Q: The site on this target centres on an aspartate in a loop, a fixed negative charge with greasy leucine and valine neighbours. The target is 4a-hydroxytetrahydrobiopterin dehydratase from Actinomycetes, an enzyme that helps recycle a pterin cofactor. The binder is a nanobody, and both chains are numbered sequentially as shown.

Target sequence: MADELTPLTDPEIDERLKDLPGWSRAGDEITRTFSIRYHGGVALIVHVADIERLIGHHADIDLRRGSVRFGITTHDVGHKLTEADFDLARRIDGVAAAHGAV

Starting nanobody: EVQLVESGGGLVQAGGSLRLSCAASGRTFSIPLMGWFRQAPGKERTFVARIVWESGITYYADSVKGRFTISRDNAKNTVYLQMNSLKPEDTAIYYCAAKLEDGSSGGYDYWGQGTQVTVSS

Modelled complex:
Amino acid sequence: MADELTPLTDPEIDERLKDLPGWSRAGDEITRTFSIRYHGGVALIVHVADIERLIGHHADIDLRRGSVRFGITTHDVGHKLTEADFDLARRIDGVAAAHGAV
Amino acid sequence: EVQLVESGGGLVQAGGSLRLSCAASGRTFSIPLMGWFRQAPGKERTFVARIVWESGITYYADSVKGRFTISRDNAKNTVYLQMNSLKPEDTAIYYCAAKLEDGSSGGYDYWGQGTQVTVSS
Repeated sequence: MADELTPLTDPEIDERLKDLPGWSRAGDEITRTFSIRYHGGVALIVHVADIERLIGHHADIDLRRGSVRFGITTHDVGHKLTEADFDLARRIDGVAAAHGAV
Repeated sequence: EVQLVESGGGLVQAGGSLRLSCAASGRTFSIPLMGWFRQAPGKERTFVARIVWESGITYYADSVKGRFTISRDNAKNTVYLQMNSLKPEDTAIYYCAAKLEDGSSGGYDYWGQGTQVTVSS
């Protein structure tokens, strides 16, 4: 479950990604880039950062003019993917929708 | 600077219990994450548990879930690891770690010296 930091197998990762359109795997990281105007991107990042502080799990975040990229992995287990990464990805999708990011 | 000091290790029979403590001192203001790692002889250090300081949310390695409990005492800047139903494979040096909000690499920024736990069969 999300409170367990255990590396997922490749089939488990593939299965979870089927439910997360827009996210893709790059090695031991899952990533998604959203289109959003610059100041909307700042607001999105602030909201995501608040969620991250609550759950204690963090993404790498890149803000560019017109986009925000998130990359998620679990450092505690040697940069492997865990259920916590997919839980954060689902939360980011919800916040991004509320901010009009695509 | 943050200093972490572990205590509570020792020798215990399989099936027994121990409680580890990790006292944080120095610039402890707003440490958002603390955790426990362990290193068996000849092995790499591995994750055991972590706790989010503000929310109290906890995470565990699969191998210890249901047997170990991480907790905190906000007033003492101390994190505990209650270890129940101990097995010989739990034998290791246990390290406390703290991650700062403004840390550099996504990993833990401060580490204690470790405390030995030995579980005899």

Which contacts does this first parent make?

A: Nobody has measured binding here; the structures and the outcomes alike are computed by a structure prediction model. In that model, the aspartate is target Asp76. Binder Arg50, in CDR2, forms a salt bridge with it, hydrogen-bonds to His57 and the backbone of Gly56, and packs against Leu5. Binder Tyr108, in CDR3, also hydrogen-bonds to Asp76, while framework Phe47 covers Leu5, Asp76 and Val77.

Elsewhere in CDR2, Tyr59 packs on target Asp3, Leu5 and Ile55 and hydrogen-bonds to the backbone of Ile55. Val52 sits against Gly56, and Ser55 hydrogen-bonds to the backbone of Leu54. CDR3 Glu101 pairs with target Arg53. In the framework, Tyr60 makes backbone hydrogen bonds with Asp3 and Leu5, Lys65 pairs with Asp3, and Asp62 makes a backbone hydrogen bond to Thr6 despite lying near the like-charged Glu4.

Q: Take two CDR2 substitutions together, R50N and Y59M. Is this variant a poorer binder of the target than the parent?

A: Yes, a much poorer binder is predicted, so the parent stands. The model gives no reliable pose for the variant, so its new contacts can't be read. At stake were Arg50's salt bridge with target Asp76 and Tyr59's packing on Asp3, Leu5 and Ile55. Asparagine has no charge to offer Asp76, which may be part of the reason, but the pair doesn't separate the two effects.

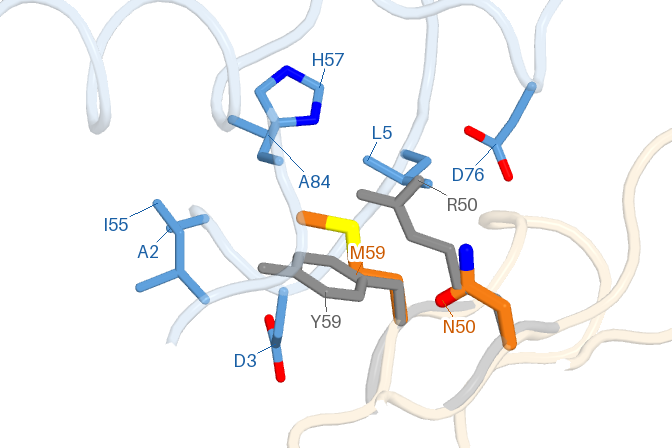
Y59M and R50N laid onto the earlier design's pose, old side chains gray, new ones orange, and target residues including Leu5, Ile55, His57 and Asp76 blue. Only one of the repeated predictions is pictured each time, with dashes for its possible hydrogen bonds; only those that persist from model to model count as bonds in the text.

Q: True or false: compared with the parent, Y59S in CDR2 with E101N in CDR3 changes binding to the target very little.

A: False; binding is predicted to deteriorate, and the parent is kept. Tyr59 was packing on target Asp3, Leu5 and Ile55, and Glu101 was paired with Arg53. No trustworthy pose shows what replaces them. Serine is far smaller than tyrosine and asparagine is neutral, so either loss could contribute.

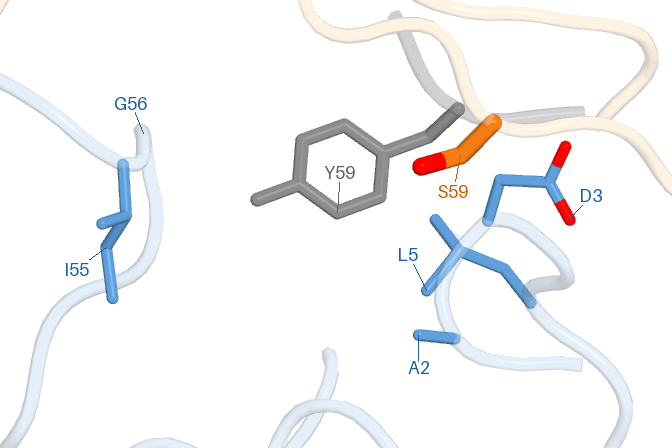
Y59S, with target residues including Asp3, Leu5 and Ile55.

Q: Report the expected outcome of I57L plus T58I, neighbours in CDR2.

A: Likely impaired relative to the parent, which therefore stays. Ile57 only grazes target Leu54 and Ile55, and Thr58 comes just within reach of Asp3. With such slight contacts before and no dependable pose after, the contacts don't explain the loss.

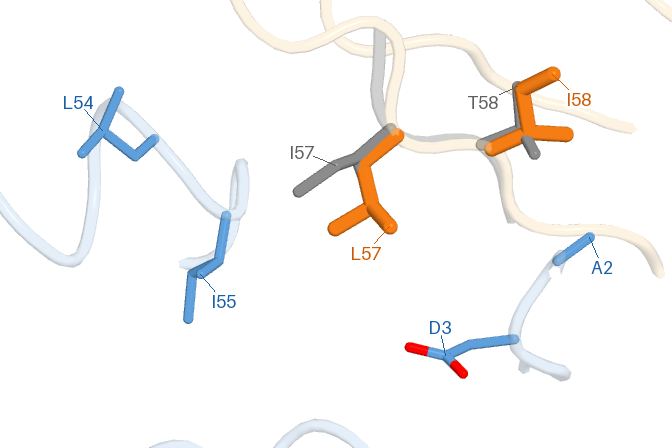
I57L and T58I, with target Asp3, Leu54 and Ile55 among the residues drawn.

Q: Does G106S, in CDR3, make the binder stick better to the target?

A: No, predicted binding stays roughly where it was, and the parent is unchanged. Gly106 has a marginal contact with target His75; Ser106 has equally marginal ones with His75 and His79. Binder Ile57 now packs on target Ile55, but that brings no clear gain. A small polar side chain seems to be tolerated here.

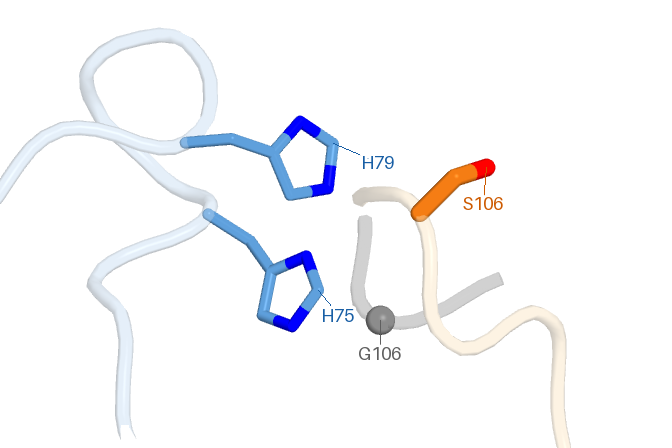
G106S, with the old binder laid onto the new pose, near target His75 and His79.

Q: Tell me if T58R, a long, charged side chain in CDR2, compromises binding.

A: It doesn't; binding is predicted to be about the same, with no case for replacing the parent. Thr58 and Arg58 alike make only fleeting contact with target Asp3. The new positive charge forms no salt bridge with that aspartate, which fits the flat result.

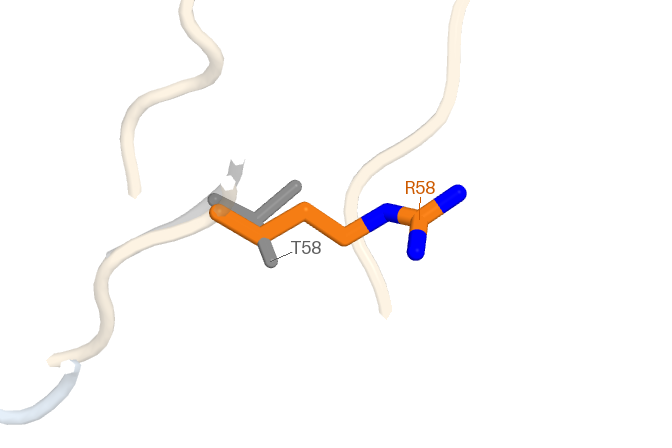
T58R, with no target residue close enough to be drawn.

Q: Is the R50K variant, which swaps one positive CDR2 side chain for another, a poorer binder than the parent?

A: No, a better binder is predicted, and Lys50 is carried forward in the new parent. Lysine keeps the salt bridge with target Asp76 and the hydrogen bond to the backbone of Gly56. It gives up arginine's hydrogen bond to His57 and its packing on Leu5. Retaining the charge explains why lysine is tolerated, but the contacts don't show why it does better.

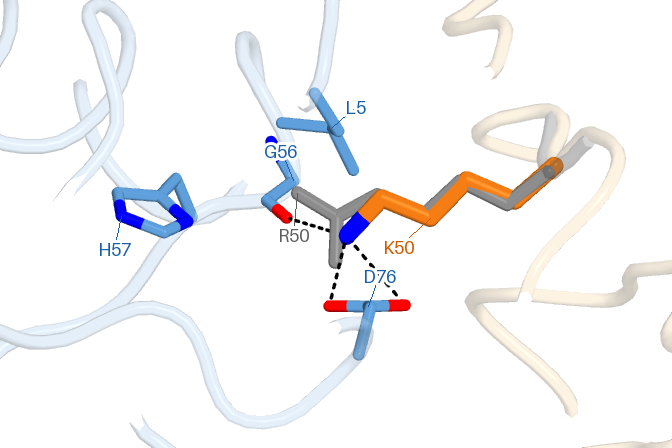
R50K, with target Leu5, Gly56, His57 and Asp76.

Q: True or false: L33W in CDR1 with Y59N in CDR2 leaves binding much as it was in this parent.

A: False; a large deterioration is predicted, and the Lys50 parent remains. Trp33 gains packing on target Gly56 and His58, where Leu33 had only a glancing contact with Gly56. Asn59 still packs on Asp3 and Leu5 but loses Ala2 and the hydrogen bond to the backbone of Ile55. Binder Lys50 also loses its packing on Asp76. The smaller, non-aromatic Asn59 may cover the site less well, though Trp33 could equally be at fault.

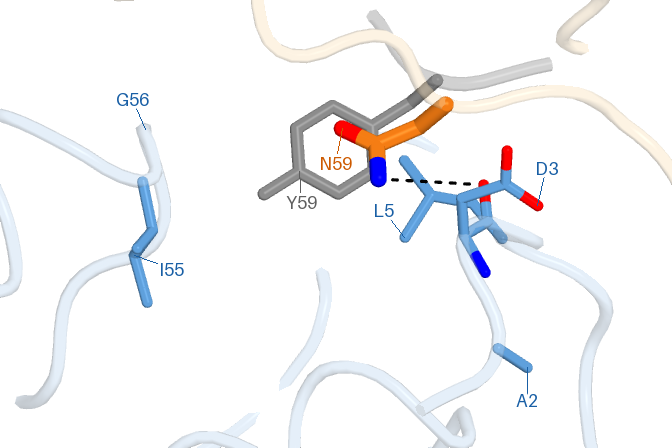
Y59N, with target residues including Ala2, Asp3, Leu5 and Ile55.

Q: Report the expected outcome of V52W in CDR2 with G106T in CDR3.

A: Likely much impaired relative to the parent, which stays in place. Val52 packs on target Gly56, and Gly106 lies at the fringe of His75. The model can't place the variant with confidence. Tryptophan is much bulkier than valine and may not fit against Gly56, but G106T came with it, so the blame is unassigned.

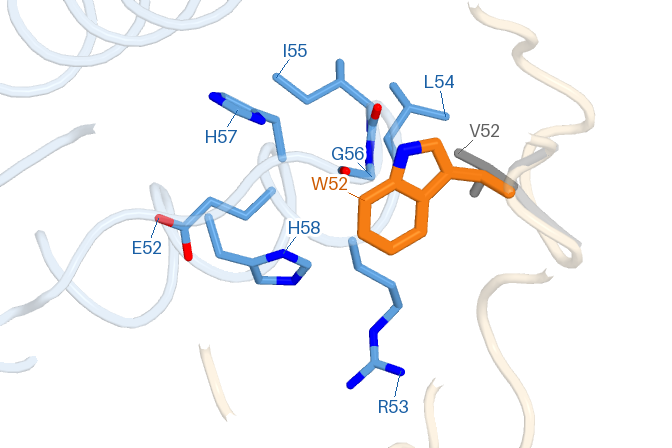
V52W laid onto the earlier design's pose, with target residues including Arg53, Ile55, Gly56 and His58.

Q: Does combining I57D in CDR2 with Y108H in CDR3 make the binder stick better to the target?

A: No, binding is predicted to be far worse, and the parent holds. Ile57 lies loosely by target Leu54 and Ile55, while Tyr108 hydrogen-bonds to Asp76. What becomes of either contact is unclear, as the pose is unreliable. Putting a charged aspartate beside two greasy residues is a plausible cost; so is losing Tyr108, and the pair can't tell them apart.

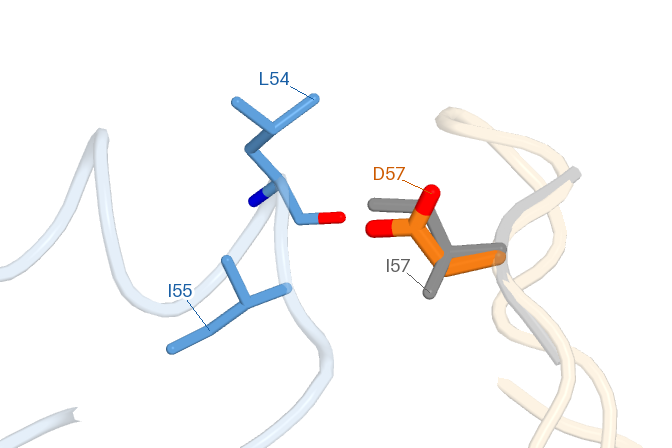
I57D laid onto the earlier design's pose, with target Leu54 and Ile55.

Q: Tell me if K50A and Y59S, both in CDR2, compromise binding.

A: Yes, binding is predicted to be compromised, so Lys50 and Tyr59 stay in the parent. Ala50 has only faint contact with target Asp76 and Val77, without lysine's salt bridge. Ser59 leaves Ala2, Asp3 and Leu5 and instead packs on Val77 and hydrogen-bonds to its backbone. The whole binder settles in a different pose. Loss of the charge pair with Asp76 may contribute, but the effects are not isolated.

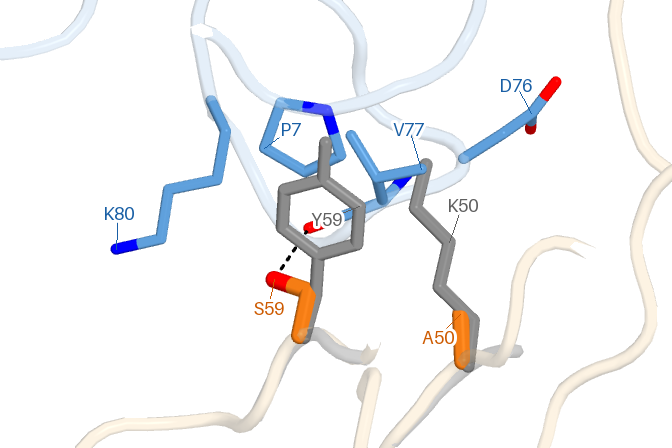
Y59S and K50A, with the old binder laid onto the new pose and target residues including Asp76 and Val77.

Q: Is the variant with K50E in CDR2 and G106D in CDR3 a poorer binder than the parent?

A: Yes, a far poorer one by prediction, and the parent is retained. Lys50 was paired with target Asp76, and Gly106 was only skirting His75. No confident pose emerges for the variant. Glu50 would bring a negative charge towards Asp76, a likely source of repulsion, although G106D adds another negative charge whose effect is not separated.

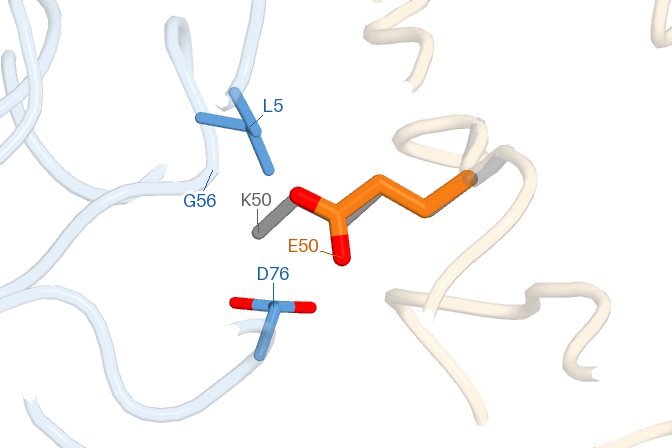
K50E laid onto the earlier design's pose, with target Leu5, Gly56 and Asp76.

Q: True or false: L33A in CDR1 together with S55T in CDR2 barely alters binding.

A: False; binding is predicted to improve, and both substitutions enter the new parent. Leu33's slight contact with target Gly56 disappears, as Ala33 has no lasting contact with the target. Thr55 keeps serine's hydrogen bond to the backbone of Leu54 and also packs on that leucine. Threonine's extra methyl group may help there, but L33A's share is unknown.

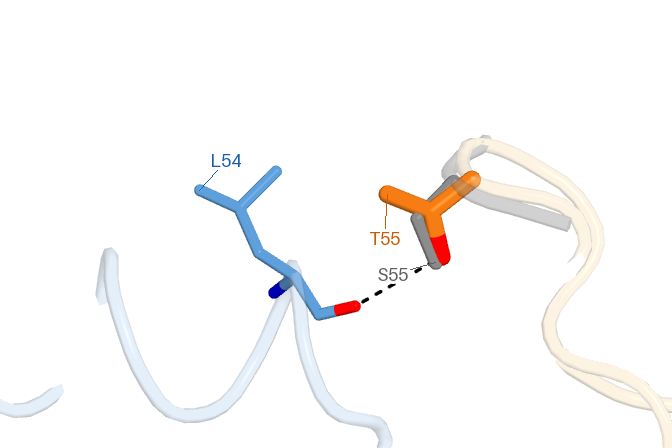
S55T beside target Leu54.

Q: Report the expected outcome of E54I plus Y59V in CDR2.

A: Likely much impaired relative to the parent, which is kept. In this parent, Glu54 forms a salt bridge with target Arg53, and Tyr59 packs on Ala2, Asp3, Leu5 and Ile55. The variant has no pose firm enough to interpret. Isoleucine can't pair with Arg53, a probable cost, but Y59V may matter as much.

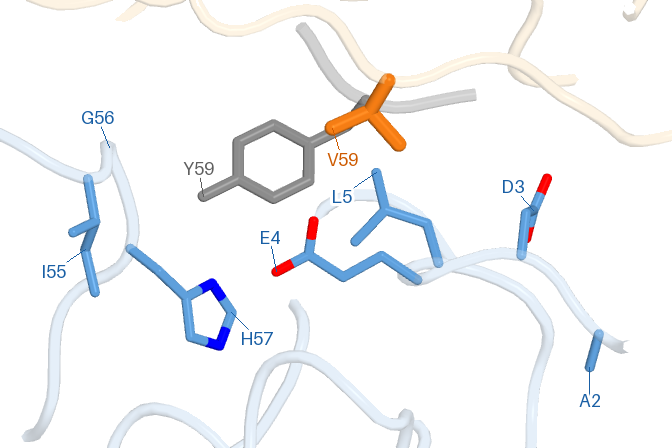
Y59V, with target residues including Ala2, Asp3, Leu5 and Ile55.

Q: Does V52L with T58R, again in CDR2, make the binder stick better?

A: No, it is predicted to make binding much worse, and the parent is unchanged. Val52 packs on target Gly56; Thr58 hardly meets Asp3. The variant's pose is too uncertain to read. T58R alone was neutral in the starting design, which points towards V52L, perhaps because leucine is larger. The parent has changed since then, so this remains tentative.

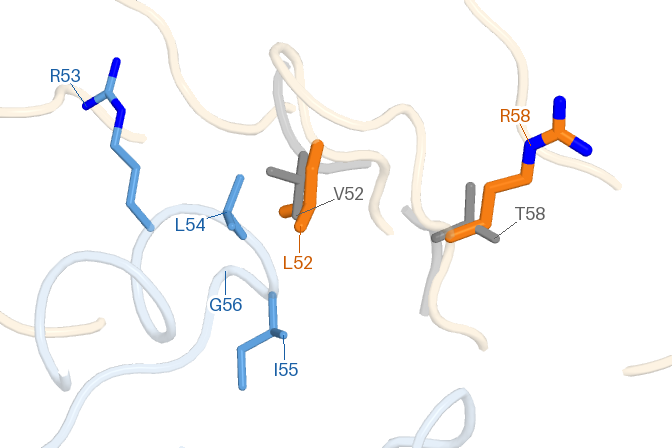
V52L and T58R, with target Arg53, Leu54, Ile55 and Gly56.

Q: Tell me if P32Y, in CDR1, compromises binding.

A: Yes, binding is predicted to be compromised, and Pro32 stays. Proline has no lasting contact with the target, whereas Tyr32 hydrogen-bonds to the backbone of target Glu52 and Gly56 and packs on Arg53, Gly56 and His58. These added contacts don't explain the loss; they show that more contacts need not mean a better prediction.

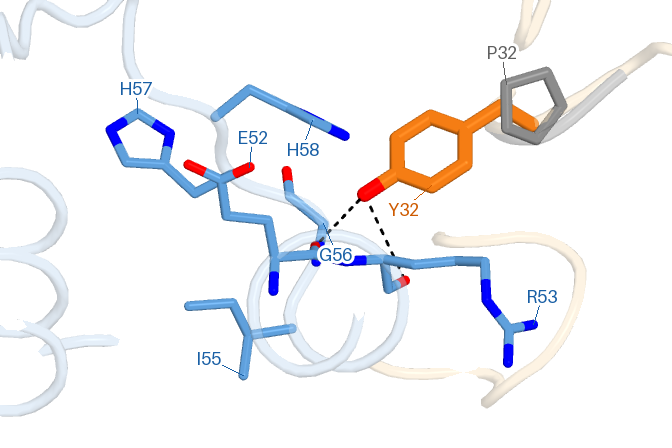
P32Y, with target residues including Glu52, Arg53, Gly56 and His58.

Q: Is the T58R and Y59I variant a poorer binder than the parent?

A: Yes, a much poorer binder is predicted, and the parent stays. Tyr59's packing on target Ala2, Asp3, Leu5 and Ile55, and its hydrogen bond to the backbone of Ile55, have no reliable counterpart in the variant. Since T58R was neutral alone in the starting design, Y59I is the likelier culprit: isoleucine is greasy but has neither an aromatic ring nor a hydroxyl.

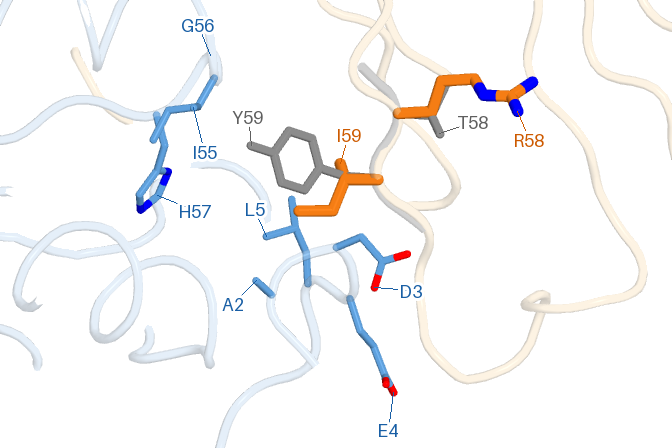
Y59I and T58R laid onto the earlier design's pose, with target residues including Ala2, Asp3, Leu5 and Ile55.

Q: True or false: K50R in CDR2 with G106S in CDR3 changes binding very little.

A: False; a large deterioration is predicted, so Lys50 remains in the parent. Arg50 retains the salt bridge with target Asp76 and the hydrogen bond to the backbone of Gly56, but no longer packs on Asp76. Ser106 stays on the margins of His75 and His79, and binder Asp62 loses its backbone hydrogen bond to Thr6. G106S was neutral alone in the starting design, so Arg50 is the likelier cause, though the size of the drop goes beyond what the contacts explain.

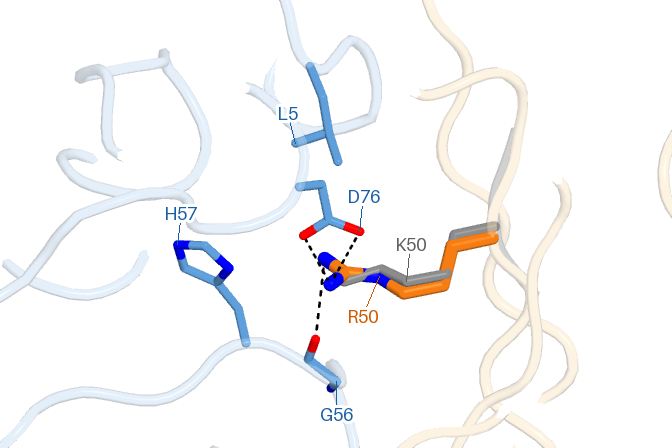
K50R, with target Leu5, Gly56, His57 and Asp76.

Q: Report the expected outcome of T58S in CDR2 with K99E in CDR3.

A: Likely improved relative to the parent, and both substitutions are carried forward. Ser58, like Thr58, only brushes target Asp3. Lys99 had a slight contact with Asp76; Glu99 hydrogen-bonds to His75, though it sits near the like-charged Asp76. Binder Ile57 also packs on target Ile55. The new polar contact with His75 may outweigh the repulsion, but T58S is not ruled out as a contributor.

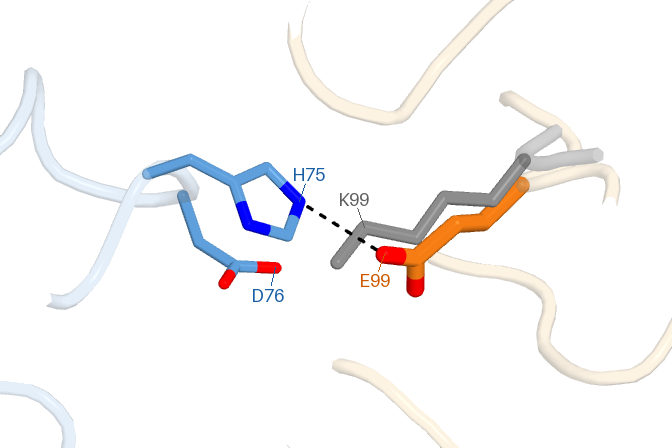
K99E, with target His75 and Asp76.

Q: Which design is best overall, and how does it compare with the start?

A: It is the parent that now carries L33A, R50K, S55T, T58S and K99E. It is predicted to bind far better than the starting design, with moderate confidence in its modelled interface.

Best design: EVQLVESGGGLVQAGGSLRLSCAASGRTFSIPAMGWFRQAPGKERTFVAKIVWETGISYYADSVKGRFTISRDNAKNTVYLQMNSLKPEDTAIYYCAAELEDGSSGGYDYWGQGTQVTVSS

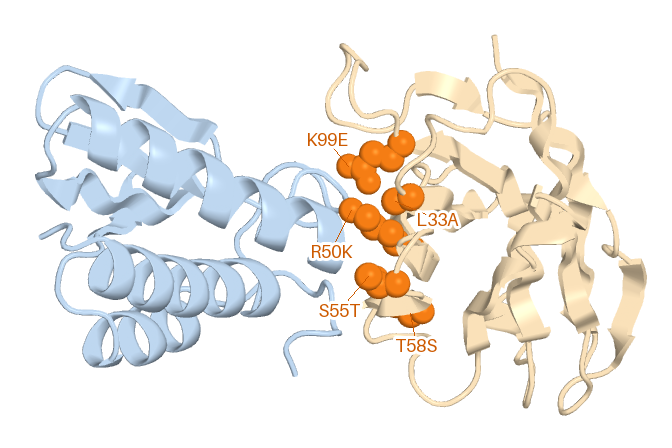
The whole complex, target pale blue and binder pale orange, with the side chains that differ from the start as orange spheres.

Q: What, then, does this target want from a binder?

A: The predictions favor a positive side chain at binder position 50, facing target Asp76, and lysine over arginine. Asparagine, alanine and glutamate there all appeared in losing pairs. They also favor keeping Tyr59, which spans Ala2, Asp3, Leu5 and Ile55: methionine, serine, asparagine, valine and isoleucine all came with losses, though never alone.

Against Gly56, a side chain no larger than Val52 looks safest, as leucine and tryptophan both featured in large losses. Thr55 suits Leu54, and Glu99 suits His75, each with the doubt that it arrived alongside another substitution. Keeping Tyr108 by Asp76 and an acid at position 54 for Arg53 is prudent, since their replacements were tested only in losing pairs.

Position 58 tolerates arginine and, in a winning pair, serine; position 106 tolerated serine alone in the starting design. Neither looks like a main source of affinity in the model. Best avoided are a negative charge at position 50, aspartate at position 57, and tyrosine at position 32, where extra contacts came with a poorer prediction. Phe47, Tyr60, Asp62 and Lys65 contact the target throughout the favored designs but were never varied, so their importance is still an inference.